Interviewer: How does a small protein grip exposed strands and loops where greasy side chains lie among charged ones? That is the problem posed by this MYM-type domain-containing protein from Haloferacaceae.

The target: MPLSEYTGQSPLGNEDATVVRVVPHRLWQPGQTRTEACTNCGEELVLSEEHLLVVLEERGTRTRRYFSEESCIRAWLGEEKQD

The starting minibinder: LNIRARRRKGRFFFFVLADSGRRYYFVVELDPNYVDGTPAFAIRQYRYSTGEELGLPFYLPALPEYLNLSDKEKERLFRRTVREILEAQQ

In silico complex, binder last:
Amino acid sequence: MPLSEYTGQSPLGNEDATVVRVVPHRLWQPGQTRTEACTNCGEELVLSEEHLLVVLEERGTRTRRYFSEESCIRAWLGEEKQD
Amino acid sequence: LNIRARRRKGRFFFFVLADSGRRYYFVVELDPNYVDGTPAFAIRQYRYSTGEELGLPFYLPALPEYLNLSDKEKERLFRRTVREILEAQQ
């Protein structure tokens, strides 16, 4: 499934937020290791390693959410059964 | 580890000879409309012999303090960044 097909969808229970973009991603910060929790499952992600980035727009403000894998995005959007 | 730098029209090139004898080059370029419309430097790694891009780009957020650096200061920052990436790959 192309990652662009998520554009325009809203997370489960938050119709005010809209997915603007989903991309495979690596981030580098000189001199430090940056980590973020997966938005769906809470797994710690080292951002210099490949992960998925979702850009949301909510009330005109864009924010970033990080995911370990595509199935986590689908669960967060309500497309798969939540465990 | 040997890293030689060259600049051309807003791009920074870093030619690398690793201790293993493997040769890479990196290209660093500003992406003004990275993911959410904010700027970031895209750092792309290539195999020197083939020109094959190796993996996904690394993105370095283009914070205002980085954008305000001179070209010489940017080269120093990007050389450090390339060295860190290479060391992490070992």

Designer: It has to cover the greasy patches while accommodating the polar groups. All structures and binding outcomes here are computed, not measured. At the start, a binder strand pairs through Tyr59 with the backbone of target Arg26 and Trp28. The binder's second helix lies against target Trp28 and Pro30, and a loop reaches target Arg21 and Arg64.

Interviewer: Gain, loss or no change from Thr38Gln, Pro57Trp and Leu60Ile together?

Designer: A predicted loss. Thr38 originally hydrogen-bonds to target Arg64, Pro57 grazes Arg26, and Leu60 rests on Pro30. The mutant has no reliable pose, and no single replacement can be blamed.

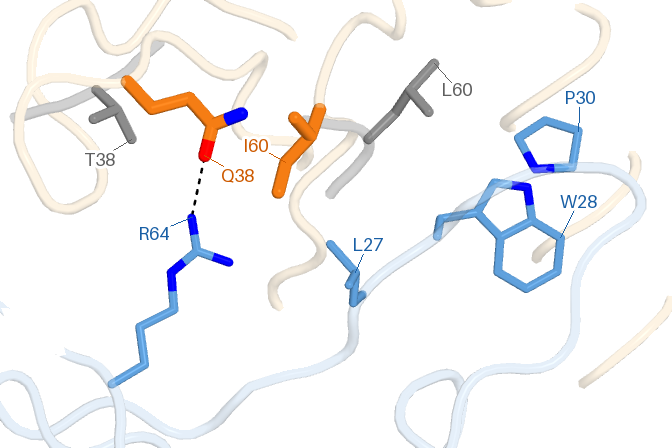
Leu60Ile and Thr38Gln with target Leu27, Trp28, Pro30 and Arg64; close-ups show old side chains gray, new ones orange and target residues blue. In every panel, a dashed line is a polar contact in that particular model; the discussion ignores those that don't recur across predictions.

Interviewer: Does Thr81Val retain less affinity than the starting design?

Designer: No, it is predicted to hold more. In the helix, threonine touches target Trp28, while valine also reaches Pro30. Swapping a hydroxyl for a methyl probably suits those two rings. This becomes the best design so far, and the base for further replacements.

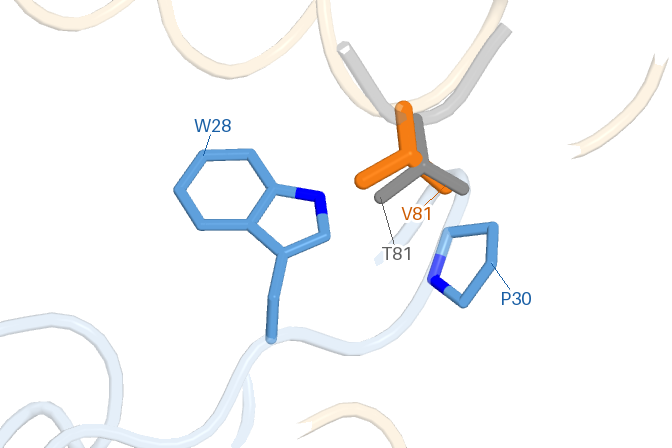
Thr81Val with target Trp28 and Pro30.

Interviewer: Suppose I order Ile85Trp. Better or worse binding?

Designer: Far worse, computationally. Isoleucine sits against target Trp28, and with tryptophan no dependable pose emerges. The larger ring may not fit.

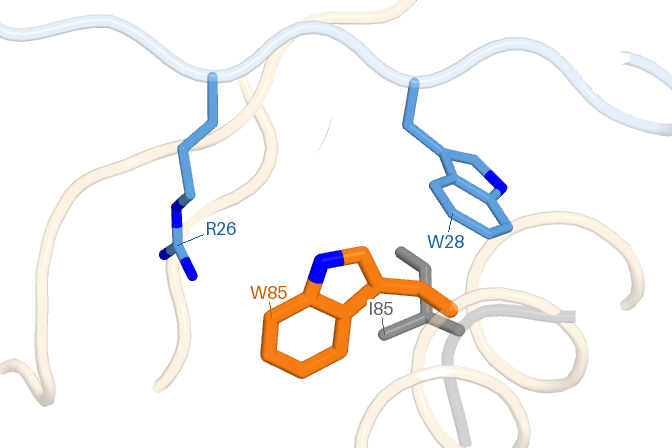
Ile85Trp with target Arg26 and Trp28.

Interviewer: Is Val81Arg a good idea for binding?

Designer: Predicted affinity drops sharply. Arginine keeps target Pro30 but loses Trp28, and binder Glu84 loses its hydrogen bond to target Gly31. A long, charged chain seems ill suited to this nonpolar patch, despite new contacts elsewhere.

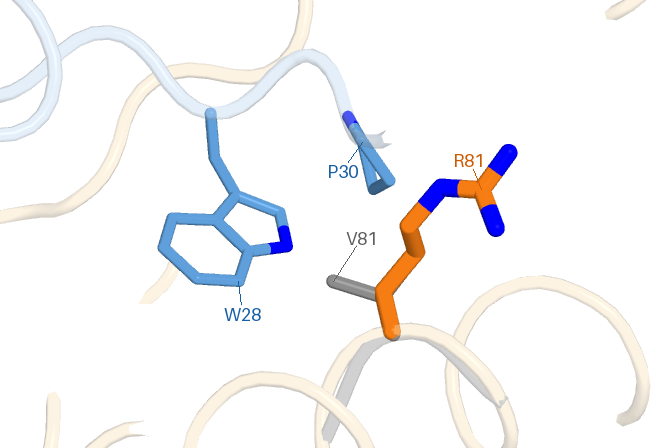
Val81Arg with target Trp28 and Pro30, the old binder overlaid on the new pose.

Interviewer: Gain, loss or no change from Phe58Asn?

Designer: A large predicted loss. Both side chains touch target Arg26 and Trp28 from the binder's strand, but a small amide presumably covers them less well than an aromatic ring. Binder Leu56 also leaves target His25.

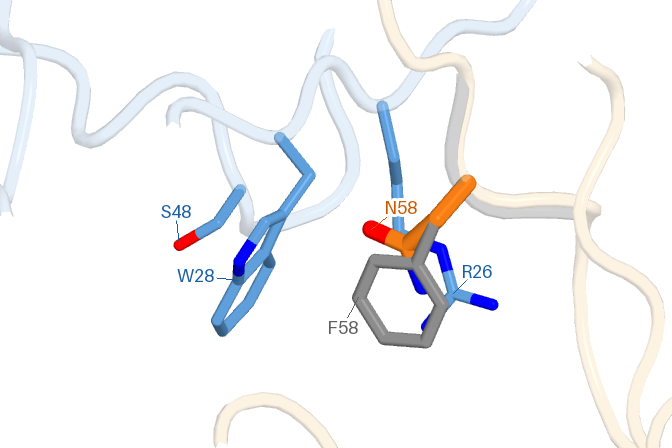
Phe58Asn with target Arg26, Trp28 and Ser48.

Interviewer: Does Glu84Ile retain less affinity than the best design so far?

Designer: Yes, much less is expected. Glutamate lies against target Trp28 and Pro30 while hydrogen-bonding to Trp28 and the Gly31 backbone. Isoleucine's side chain cannot form those bonds, which may explain why the pose becomes uncertain.

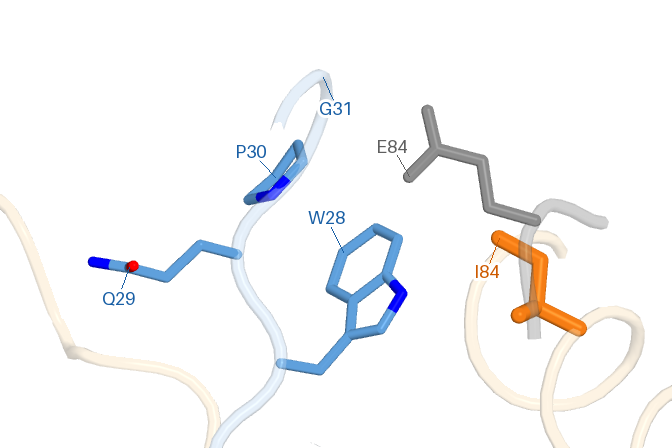
Glu84Ile with target Trp28, Gln29, Pro30 and Gly31.

Interviewer: Would Leu60Val with Ala88Leu bind better or worse?

Designer: Worse, by prediction. Val60 adds target Trp28 to its Pro30 contact, and Leu88 meets Trp28 more fully than alanine. However, binder Glu84 loses target Pro30 and Gly31, so the added packing may cost something more valuable.

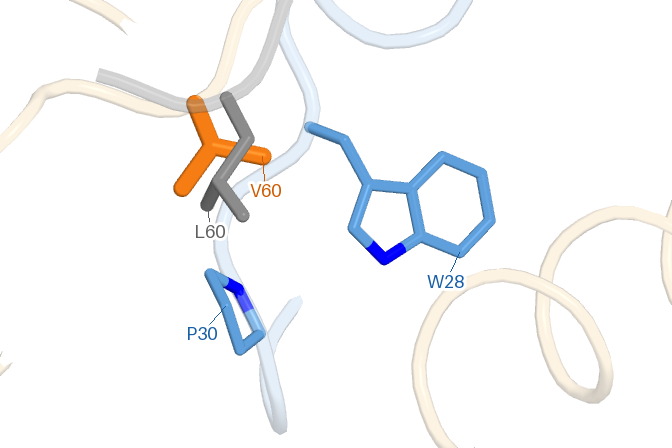
Leu60Val with target Trp28 and Pro30.

Interviewer: Leu54Ala with Glu84Val: good idea or bad?

Designer: Modelled binding falls steeply, with no trustworthy pose. Leu54 only brushes target Arg26, whereas Glu84 supplies hydrogen bonds. Losing glutamate is the likelier cause, given Glu84Ile, though this pair cannot establish that.

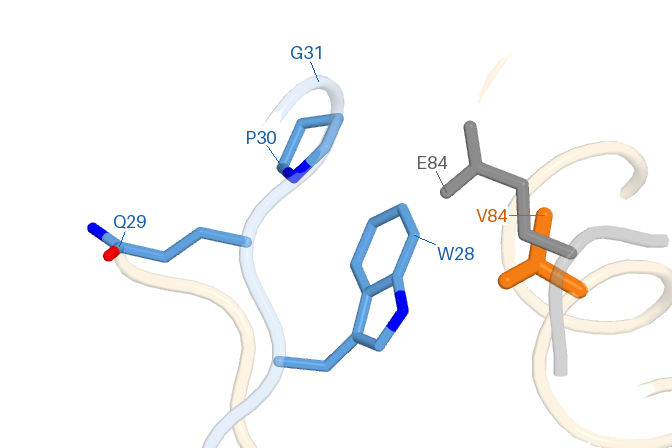
Glu84Val with target Trp28, Gln29, Pro30 and Gly31.

Interviewer: Gain, loss or no change from Asp36Trp, Leu77Phe and Glu84Lys?

Designer: A computed loss. Trp36 touches target Arg62, as aspartate does in the best design so far, and Phe77 loses leucine's faint contact with Pro30. Lys84 still lies on target Trp28 but lacks glutamate's hydrogen bonds. Their effects cannot be separated.

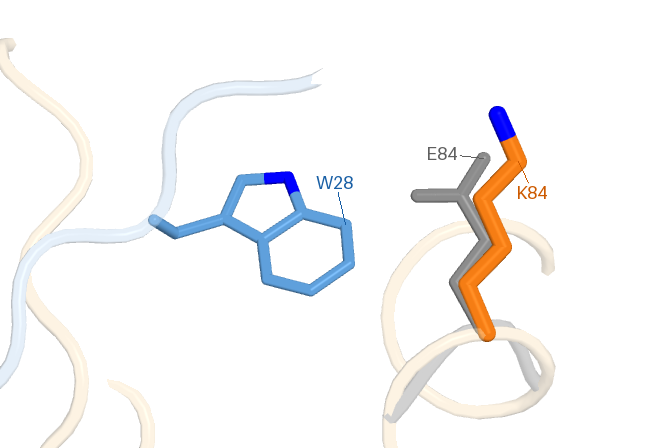
Glu84Lys with target Trp28, the old binder overlaid on the new pose.

Interviewer: Does the Asp36Ala, Phe58Gln and Leu60Val mutant retain less affinity?

Designer: Yes, far less is predicted. The original residues touch target Arg62, Arg26, Trp28 and Pro30, but the mutant's placement is unreliable. Trading the ring at 58 for an amide echoes Phe58Asn, although any of the three could contribute.

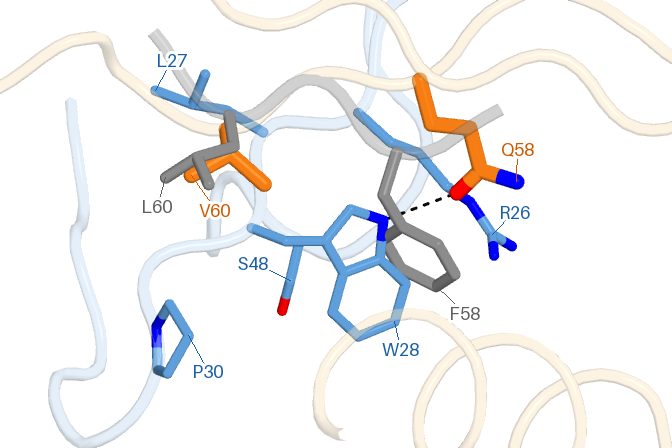
Phe58Gln and Leu60Val with target Arg26, Leu27, Trp28, Pro30 and Ser48.

Interviewer: If I order Thr38Trp with Val81Trp, should I expect better or worse binding?

Designer: Expect worse. Trp38 leans on target Arg64 in place of threonine's hydrogen bond, and Trp81 keeps Trp28 but loses Pro30. Binder Phe58 also leaves target Trp28, suggesting that the bulk disturbs the fit.

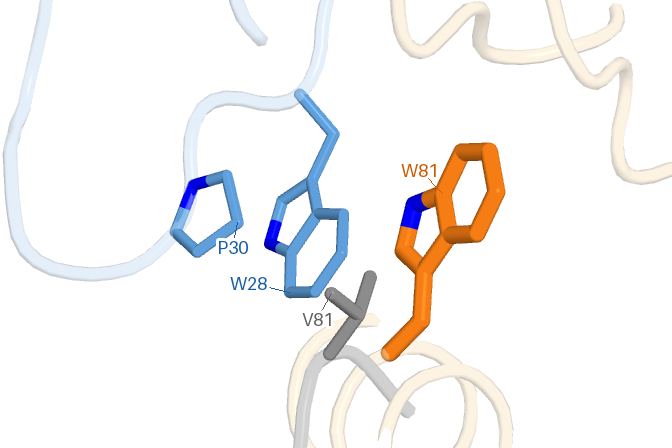
Val81Trp with target Trp28 and Pro30.

Interviewer: Are Val35Pro, Asp36Val and Leu63Pro a good idea together?

Designer: Predicted affinity rises greatly. Pro35 keeps target Leu53 and Val55, adds Val23, and makes a backbone hydrogen bond to Arg21. Position 36 moves from target Arg62 to Val20 and Arg21, and binder Tyr34 gains a backbone bond to target Arg64. Position 63 has no steady contact either way. The prolines may stiffen their loops, but credit belongs to the trio, and all three carry forward.

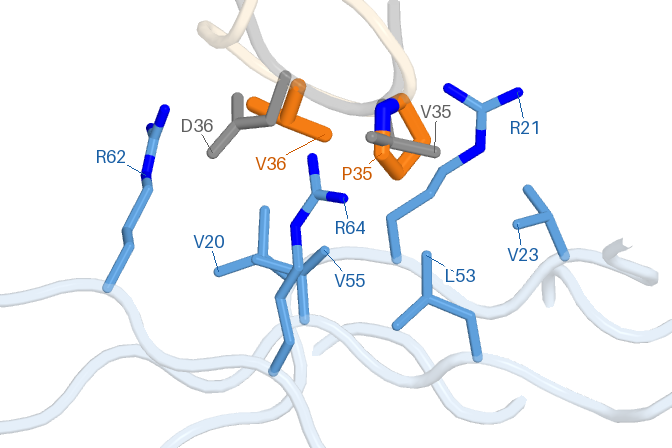
Val35Pro and Asp36Val with target Val20, Arg21, Val23, Leu53, Val55, Arg62 and Arg64.

Interviewer: Gain, loss or no change from Thr38Tyr with Leu54Ile?

Designer: A large modelled loss. Tyrosine presses on target Arg64, which threonine now only skims, while position 54 still just grazes Arg26. Binder Tyr34 loses its bond to target Arg64 and Pro35 leaves target Val55, so the loop may be displaced.

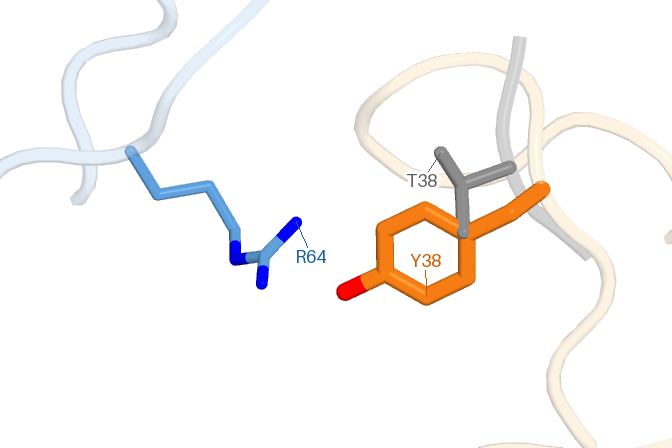
Thr38Tyr with target Arg64.

Interviewer: Does the Leu56Lys, Pro61Met and Ile85Val mutant retain less affinity?

Designer: Yes, much less, by prediction. Lys56 keeps target Glu50 and the backbone bond to Arg26, but loses leucine's packing against Pro24 and Arg26. Met61 still touches target Leu27, and Val85 still touches Trp28. Position 56 is a plausible but unproven cause.

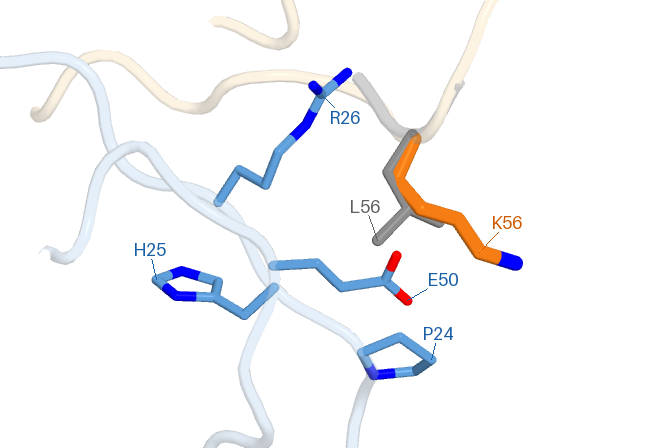
Leu56Lys with target Pro24, His25, Arg26 and Glu50.

Interviewer: Would Thr38Ser bind better or worse?

Designer: Neither; the prediction is about the same. Both small side chains make only glancing contact with target Arg64, so the methyl seems dispensable. Threonine stays.

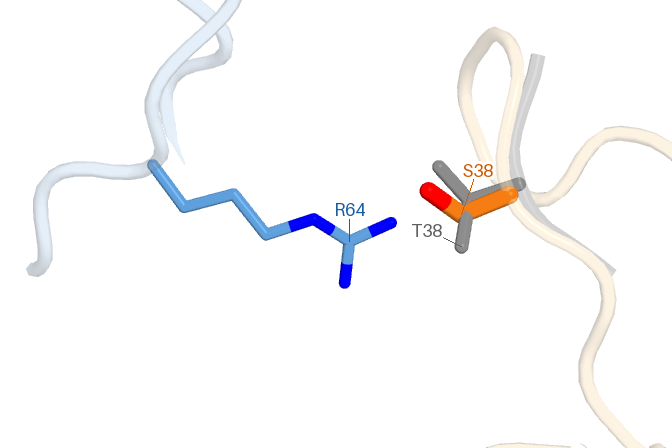
Thr38Ser with target Arg64.

Interviewer: Leu56Glu: good idea or bad?

Designer: Computed binding drops heavily. Glutamate keeps target Pro24 and the backbone bond to Arg26, and adds one to Glu50. But it stops packing against Arg26 and brings its negative charge close to Glu50. Lost packing and repulsion probably both matter.

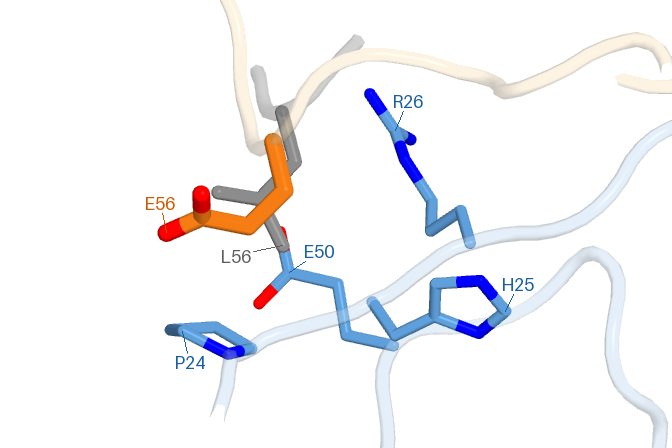
Leu56Glu with target Pro24, His25, Arg26 and Glu50.

Interviewer: Gain, loss or no change from Gly55Gln?

Designer: Essentially no predicted change. Glutamine lies along target Arg26 and hydrogen-bonds to it, where glycine hardly reaches. The new contacts bring no evident benefit, so glycine stays.

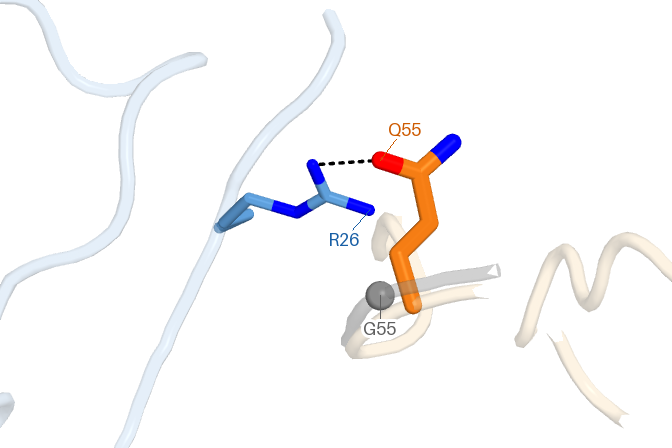
Gly55Gln with target Arg26.

Interviewer: Does the Pro35Ala, Gly55Leu and Phe58Met mutant retain less affinity?

Designer: Yes, far less is expected. Leu55 meets target Arg26, and Met58 adds Leu27 and Ser48 to phenylalanine's partners. But Ala35 gives up proline's close fit with target Val23, Leu53 and Val55, and binder Val81 and Glu84 both leave target Pro30. Those losses may outweigh the additions.

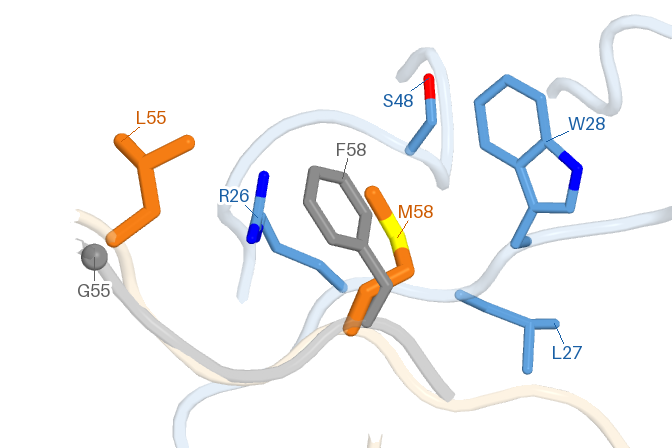
Phe58Met and Gly55Leu with target Arg26, Leu27, Trp28 and Ser48.

Interviewer: And if I order Val36Asp with Pro61His, is binding better or worse?

Designer: Better, by prediction, so both are kept. The restored aspartate leaves target Val20 and Arg21 to rest on Val55 and form a salt bridge with Arg64. His61 touches target Leu27, as proline does. The backbone bond to target Arg21 passes from binder Pro35 to Asn33. The charge pairing may help, but neither replacement is tested alone.

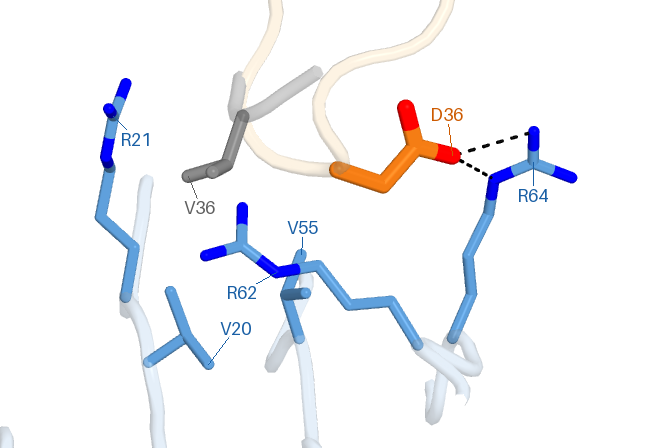
Val36Asp with target Val20, Arg21, Val55, Arg62 and Arg64.

Interviewer: Which design is best overall?

Designer: That last mutant, which carries Val35Pro, Pro61His, Leu63Pro and Thr81Val. It is predicted to bind far better than the start, with a confidently modelled interface.

Its sequence: LNIRARRRKGRFFFFVLADSGRRYYFVVELDPNYPDGTPAFAIRQYRYSTGEELGLPFYLHAPPEYLNLSDKEKERLFRRVVREILEAQQ

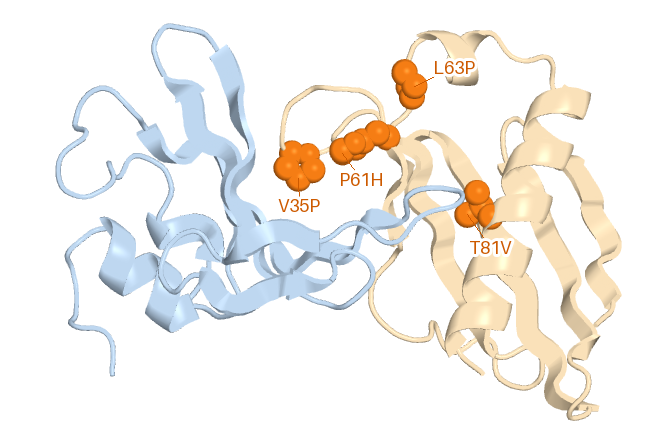
The final complex, with the target pale blue, the binder pale orange and side chains that differ from the start as orange spheres.

Interviewer: What does this target want from a binder?

Designer: The predictions favor a strand paired with target Arg26 and Trp28 through binder Tyr59, with closely fitted side chains around it. That means an aromatic ring at 58, leucine at 56, compact nonpolar residues at 81 and 85, and glutamate at 84 to hydrogen-bond with target Trp28 and Gly31.

In the binder's loop, they favor Pro35 against target Val23 and Leu53, beside an Asp36 that can reach target Arg64, though both are supported only in combinations. Small residues suffice at 38.

Avoid charge at 56 or 81, a small amide at 58, tryptophan at 85, and nonpolar replacements for Glu84. Extra contacts alone do not reliably improve predicted binding, especially when existing ones are lost.